Designing a minibinder against molybdopterin converting factor

The binder covered a patch of the target where beta strands met neighboring loops, mixing hydrophobic side chains with charged and polar ones. It was an 85-residue helical minibinder, and its fourth helix lay across that patch. The structures and binding outcomes described here were all predicted by computer, and none was measured.

Target: MEIQIISFGKISEFIAHQKLEISDISNTDELKAYLETSFPLLSNMKYKLSLNKDIVQENTAISNQDTVGIMPPFSGG

Starting binder: QFLFEGFSEAEQRRLNRLVRKFLAKVAGEGISPEVMRAFRRSLSNKELIRRIRRILRSEPDPEKAQERIFTRLLIALEEAKIALQ

Predicted structure:
């Protein structure tokens, strides 16, 4: 399947806005593992995913052509 | 100083505080005046505001509500940047 990646803040310095072709990935937990393998800097930082403009708060299914945001957390404010 | 149609007085005050806090958090990002104006115009977008209103009324945890609202605001800001390219 194909998804759109949008990166925010400091994450955009090493992950560009891009389309990703992915296989054998069907949910946000699996996507996080894939992203941390593909972009190792993510594994050393706190970040959040959004799915179609909604912050991901629990493991959520991903569909073809979904938009995924990768962003720093807003917590602590 | 935003006026959001369809909100109670208390909701108006709460959302204005959240928008100010959001703007403070992104202030160091080097956002151009043109992008900021486009973002501020997007705060009149009915779909965006309806979604935010739903979050304010349905999410009892204020930290979760803030995170969900800030996510929508951040995306609106990015859409404003793209629209001016």
């Amino acid at each position: 399947m194909e998804i759109q990646i949008i990166s925010f803040g400091k994450i955009s310095e090493f992950i560009a806005h891009q389309k990703l072709e992915i296989s054998d990935i069907s949910n946000t937990d699996e996507l996080k593992a894939y992203l941390e393998t593909s972009f190792p800097l993510l594994s050393n930082m706190k970040y959040k995913l959004s799915l179609n403009k909604d912050i991901v708060q629990e493991n959520t299914a991903i569909s073809n052509q979904d938009t995924v945001g990768i962003m720093p957390p807003f917590s602590g404010g | 100083q935003f006026l959001f149609e369809g909100f109670s007085e208390a909701e108006q005050r709460r959302l204005n505080r959240l928008v100010r806090k959001f703007l403070a958090k992104v202030a160091g990002e080097g956002i151009s005046p043109e992008v900021m104006r486009a973002f501020r115009r997007s705060l009149s977008n009915k779909e965006l505001i309806r979604r935010i209103r739903r979050i304010l009324r349905s999410e009892p945890d204020p930290e979760k509500a803030q995170e969900r609202i800030f996510t929508r605001l951040l995306i609106a800001l990015e859409e404003a940047k793209i629209a001016l390219q």

The first variant was K21E+E79S. The binder's K21, in helix 1, had no steady target contact, while E79, in helix 4, formed a salt bridge with the target's K53. The result was a large predicted loss, and the starting design stayed. The model could not place the binder with confidence. Serine cannot form that salt bridge, a plausible cause, although the charge reversal at 21 could also have contributed.

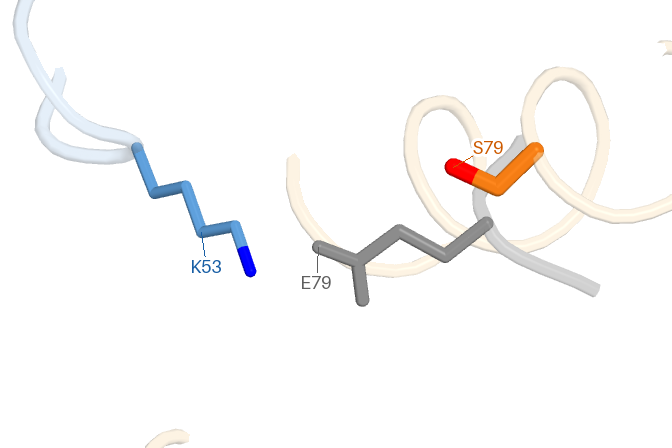
E79S near the target's K53, with the old side chain gray, the new one orange and target residues blue. The close-ups each come from a single predicted structure, whose polar contacts are dashed; the description keeps to bonds found in a majority of the models.

Next came V26T+N45Q+E78R. The binder's V26, in helix 1, and N45, in a loop, made no lasting target contact; E78 lay against the target's F8 and hydrogen-bonded to its H17. This variant was predicted to bind more tightly and became the best design so far. R78 kept those contacts and also reached the target's I6, while the binder's I75 lost touch with F8. Arginine's reach may have helped, but its effect could not be separated from those of the two edits outside the interface.

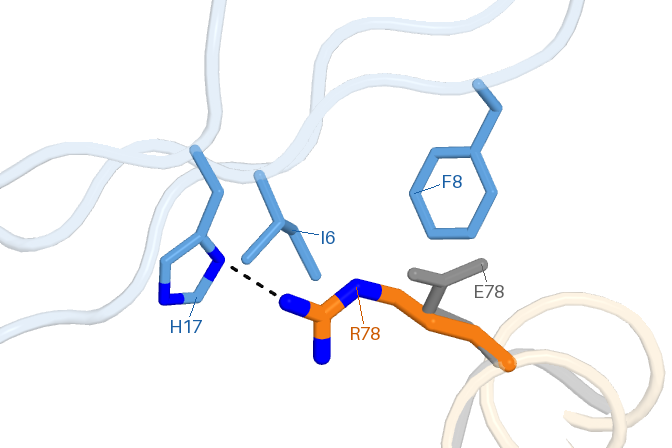
E78R with the target's I6, F8 and H17.

I75F changed a helix 4 residue that by then touched only the target's K53. It was computed to be favorable and was carried forward. F75 kept K53 and added the target's strand residues I6 and F8, though the binder's T71 lost contact with I55. The broad ring probably covered hydrophobic surface that isoleucine had left open.

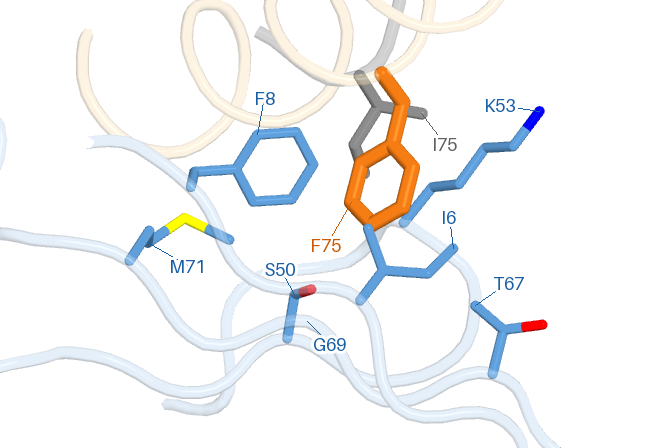
I75F among target residues including I6, F8 and K53.

F70V+R72K+L74E altered three helix 4 positions. F70 had rested on the target's F74, and L74 on its F8, M71 and F74. R72 had leaned on the target's K53, hydrogen-bonded to its backbone and formed a salt bridge with D54. Predicted binding was about the same, so the edits were not kept. K72 preserved the hydrogen bond and salt bridge, V70 still met the target's F74, and E74 retained F8 and M71. The binder's K21, F22 and K25 also reached the target's F74, perhaps compensating for the changes around it.

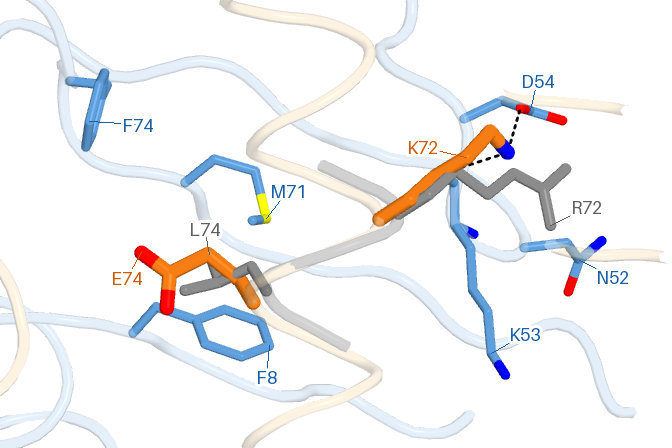
R72K and L74E with target residues including F8, K53, D54 and M71.

In E67L+F70Y+T71Q, also on helix 4, the original E67 had a salt bridge with the target's K48 and touched I55, F70 met the target's F74, and T71 met its M71. The variant was predicted to bind much more weakly and was dropped. L67 touched the target's K48, I55 and M71 without the salt bridge, Y70 stayed on F74, and Q71 added I55 and a hydrogen bond to S50. The binder's F75 traded the target's I6 for T67. The bulkier glutamine may have shifted the helix, but the contacts did not single out a cause.

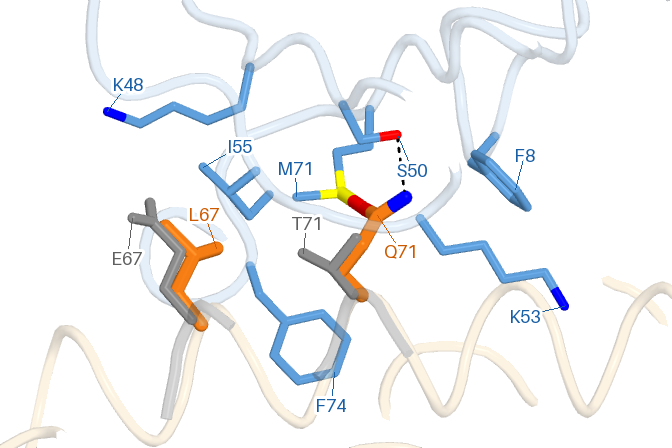
T71Q and E67L with target residues including K48, S50, I55 and M71.

L74A shortened the leucine that lay against the target's F8, M71 and F74. The prediction hardly moved, and leucine stayed. Alanine reached only F8, while the binder's K25 touched the target's F74 and hydrogen-bonded to its backbone. Either the leucine contributed less than its contacts suggested or helix 1 made up the difference.

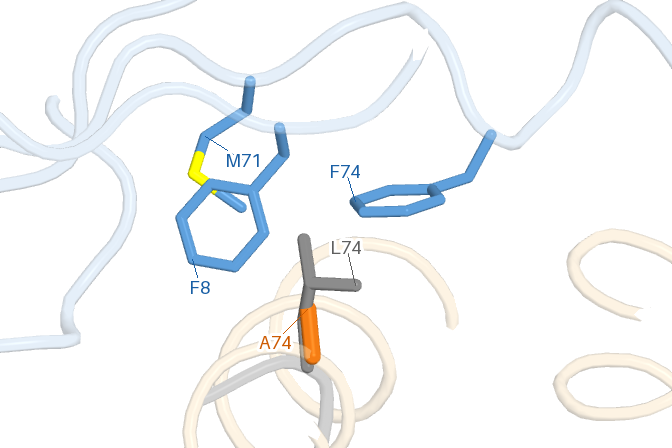
L74A with the target's F8, M71 and F74.

T71L+R72L+F75D replaced the threonine on the target's M71, the arginine on its K53 and D54, and the phenylalanine on its I6, F8 and K53. A large predicted loss ruled it out, and no reliable binding position emerged. Leucine at 72 could not pair with D54, and aspartate at 75 would have set a charge against hydrophobic surface. Either could have been responsible, as could the larger residue at 71.

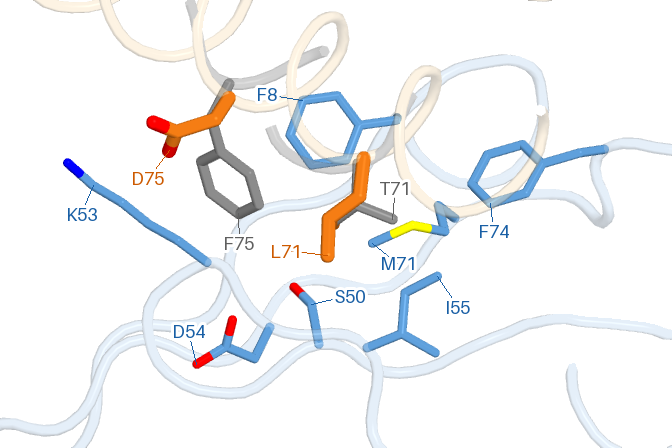
T71L and F75D with target residues including F8, K53 and M71.

F70I removed the ring that rested on the target's F74. It was computed to be roughly neutral and was not adopted. Isoleucine kept the contact, joined by the binder's F22 and K25, so an aromatic ring seemed unnecessary here.

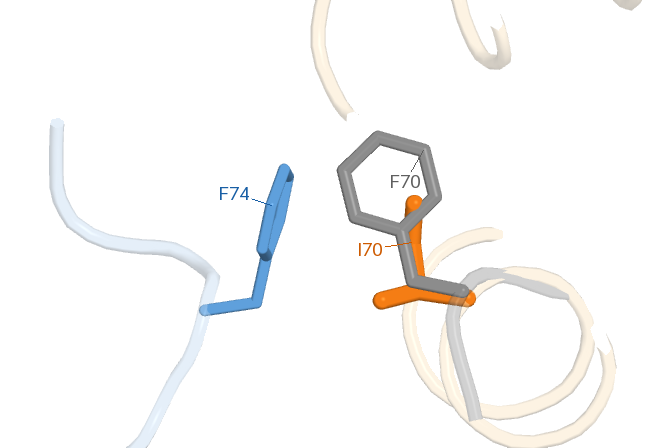
F70I beside the target's F74.

E67M replaced the glutamate that paired with the target's K48 and touched I55. Predicted binding was essentially unchanged, leaving the best design so far in place. Methionine kept I55 without the salt bridge, and the binder's K25, K64 and T71 picked up contacts. The K48 pairing looked dispensable, perhaps because water competes well for exposed charges.

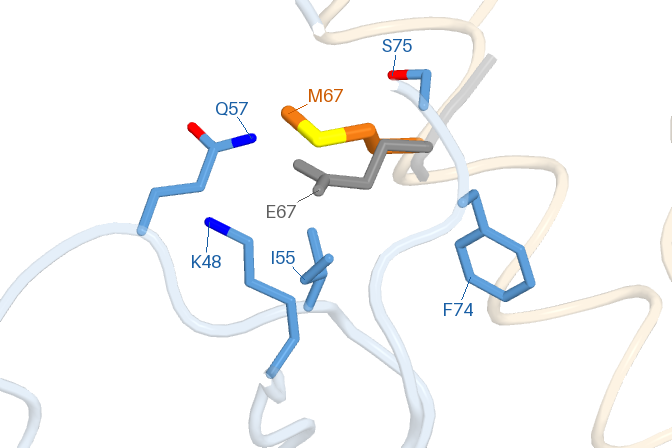
E67M with target residues including K48, I55 and Q57.

R72E reversed the charge of the arginine that engaged the target's K53 and D54. This edit was computed to be strongly unfavorable and was discarded. E72 lost the arginine's interactions and sat near the likewise negative D54, and the binder's E79 lost its salt bridge with K53. Repulsion in place of attraction was the likely reason, consistent with lysine having been tolerated.

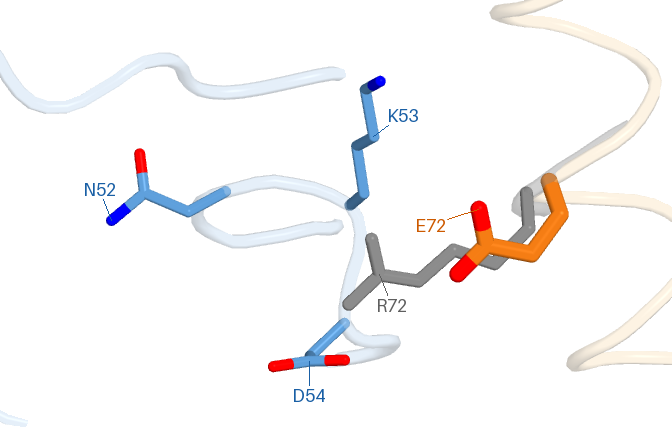
R72E with the target's N52, K53 and D54.

F70L+L74V trimmed the phenylalanine on the target's F74 and the leucine on its F8, M71 and F74. There was no clear predicted gain or loss, and neither edit was retained. L70 still touched the target's F74, and V74 kept F8 and F74. The binder's F75 lost I6, while its K64 and E67 reached the target's Q57. This part of the interface apparently accommodated smaller side chains through minor rearrangements.

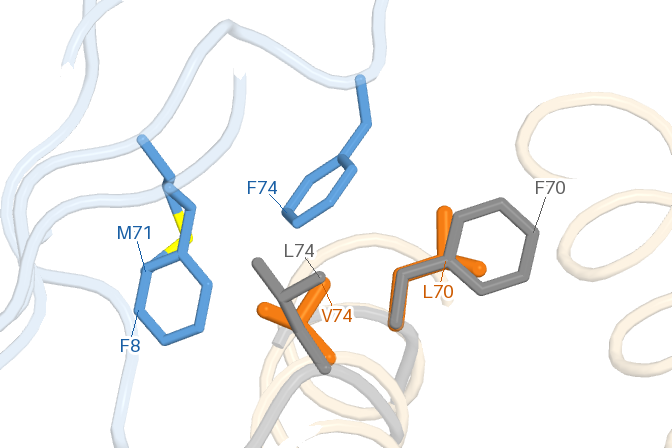
L74V and F70L with the target's F8, M71 and F74.

E67S put a small polar residue in place of the glutamate on the target's K48 and I55. Predicted binding stayed level, and glutamate remained. Serine only grazed the target's I55 and F74, further evidence that position 67 contributed little.

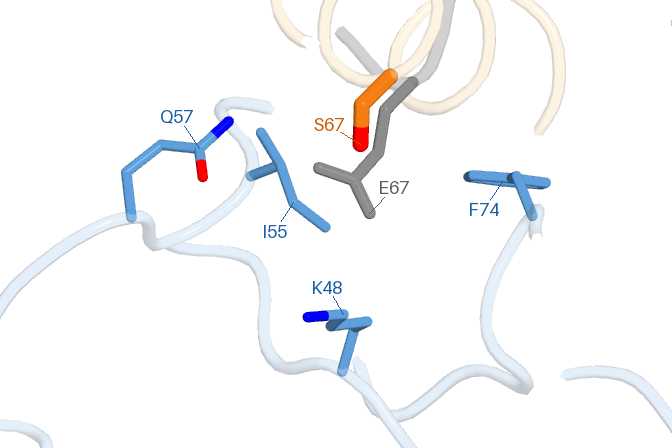
E67S with the target's K48, I55, Q57 and F74.

R72E+F75H changed both the arginine on the target's K53 and D54 and the phenylalanine on its I6, F8 and K53. The pair was predicted to bind far more weakly and was set aside. The model found no convincing placement. R72E had caused a large predicted loss alone, so this said little about histidine except that it offered no rescue.

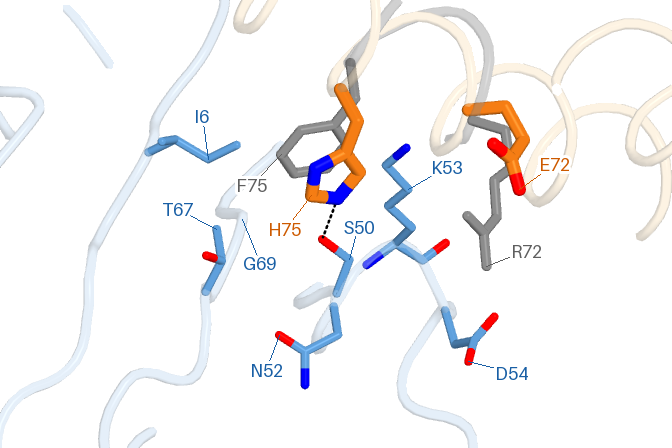
F75H and R72E with target residues including I6, K53 and D54.

E67R+L74I+F75M replaced the glutamate on the target's K48 and I55, the leucine on its F8, M71 and F74, and the phenylalanine on its I6, F8 and K53. It brought a large predicted loss and went no further. The binder sat differently, with R67 on the target's T37 and S38, I74 on A33, and M75 on D29 and E30. Losing the ring at 75, or placing a positive charge near K48, may have disfavored the original site.

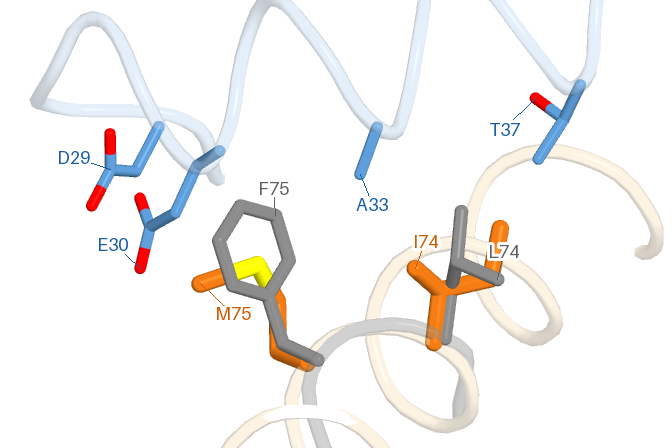
F75M and L74I near the target's D29, E30, A33 and T37, with the earlier binder superimposed on the variant's pose.

I52L+R78E combined an edit in helix 3, where I52 had no steady target contact, with a return to glutamate at 78, where arginine had touched the target's I6 and F8 and hydrogen-bonded to H17. This gave a predicted gain and became the best design so far. E78 kept F8 and H17, L52 stayed off the target, and the binder's F75 added the target's T67. With F75 covering I6, arginine's reach may have become redundant, but neither edit was tested alone.

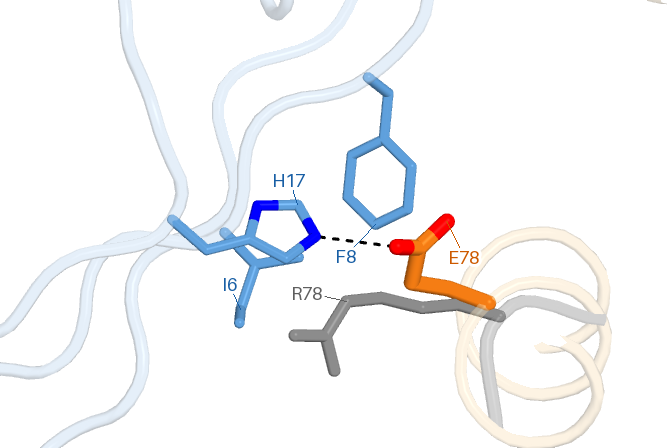
R78E with the target's I6, F8 and H17.

S58T changed a helix 3 serine that made no lasting contact with the target. It made little difference to predicted binding and was not kept. Threonine also stayed clear of the interface, as might be expected for so conservative an edit.

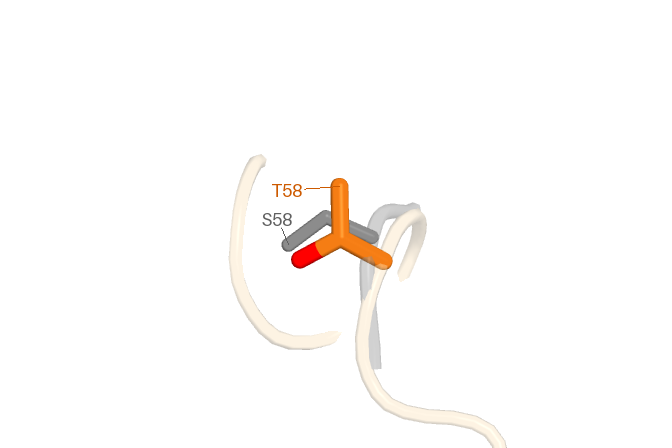
S58T, with no target residue close enough to be drawn.

The best design overall was V26T+N45Q+I52L+I75F. It was predicted to bind much more tightly than the start, with a confidently modelled interface.

Final binder: QFLFEGFSEAEQRRLNRLVRKFLAKTAGEGISPEVMRAFRRSLSQKELIRRLRRILRSEPDPEKAQERIFTRLLFALEEAKIALQ

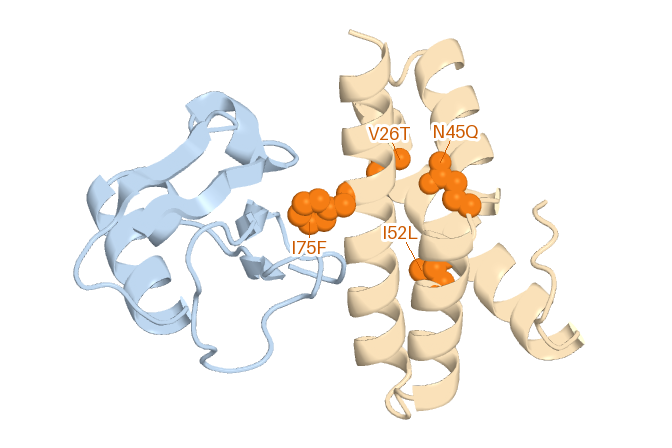
The final complex, with the target pale blue, the binder pale orange and side chains that differ from the start as orange spheres.

The predictions favored a helix anchored by phenylalanine at binder position 75, covering the target's I6, F8, K53 and T67, and by a positive side chain at 72, facing its D54. Arginine was retained at 72 and lysine was tolerated in combination. Position 78 suited a long polar residue able to touch the target's F8 and hydrogen-bond to H17, and both charges appeared in variants with predicted gains. Glutamate at 79, paired with the target's K53, and threonine at 71, against its M71, looked worth keeping, though their replacements came only alongside other edits. Positions 67, 70 and 74 were more forgiving and accepted smaller side chains.

The clearest thing to avoid was a negative charge at 72. Replacing the phenylalanine at 75, enlarging 71 or removing the acid at 79 also accompanied large predicted losses, although none of those changes was isolated.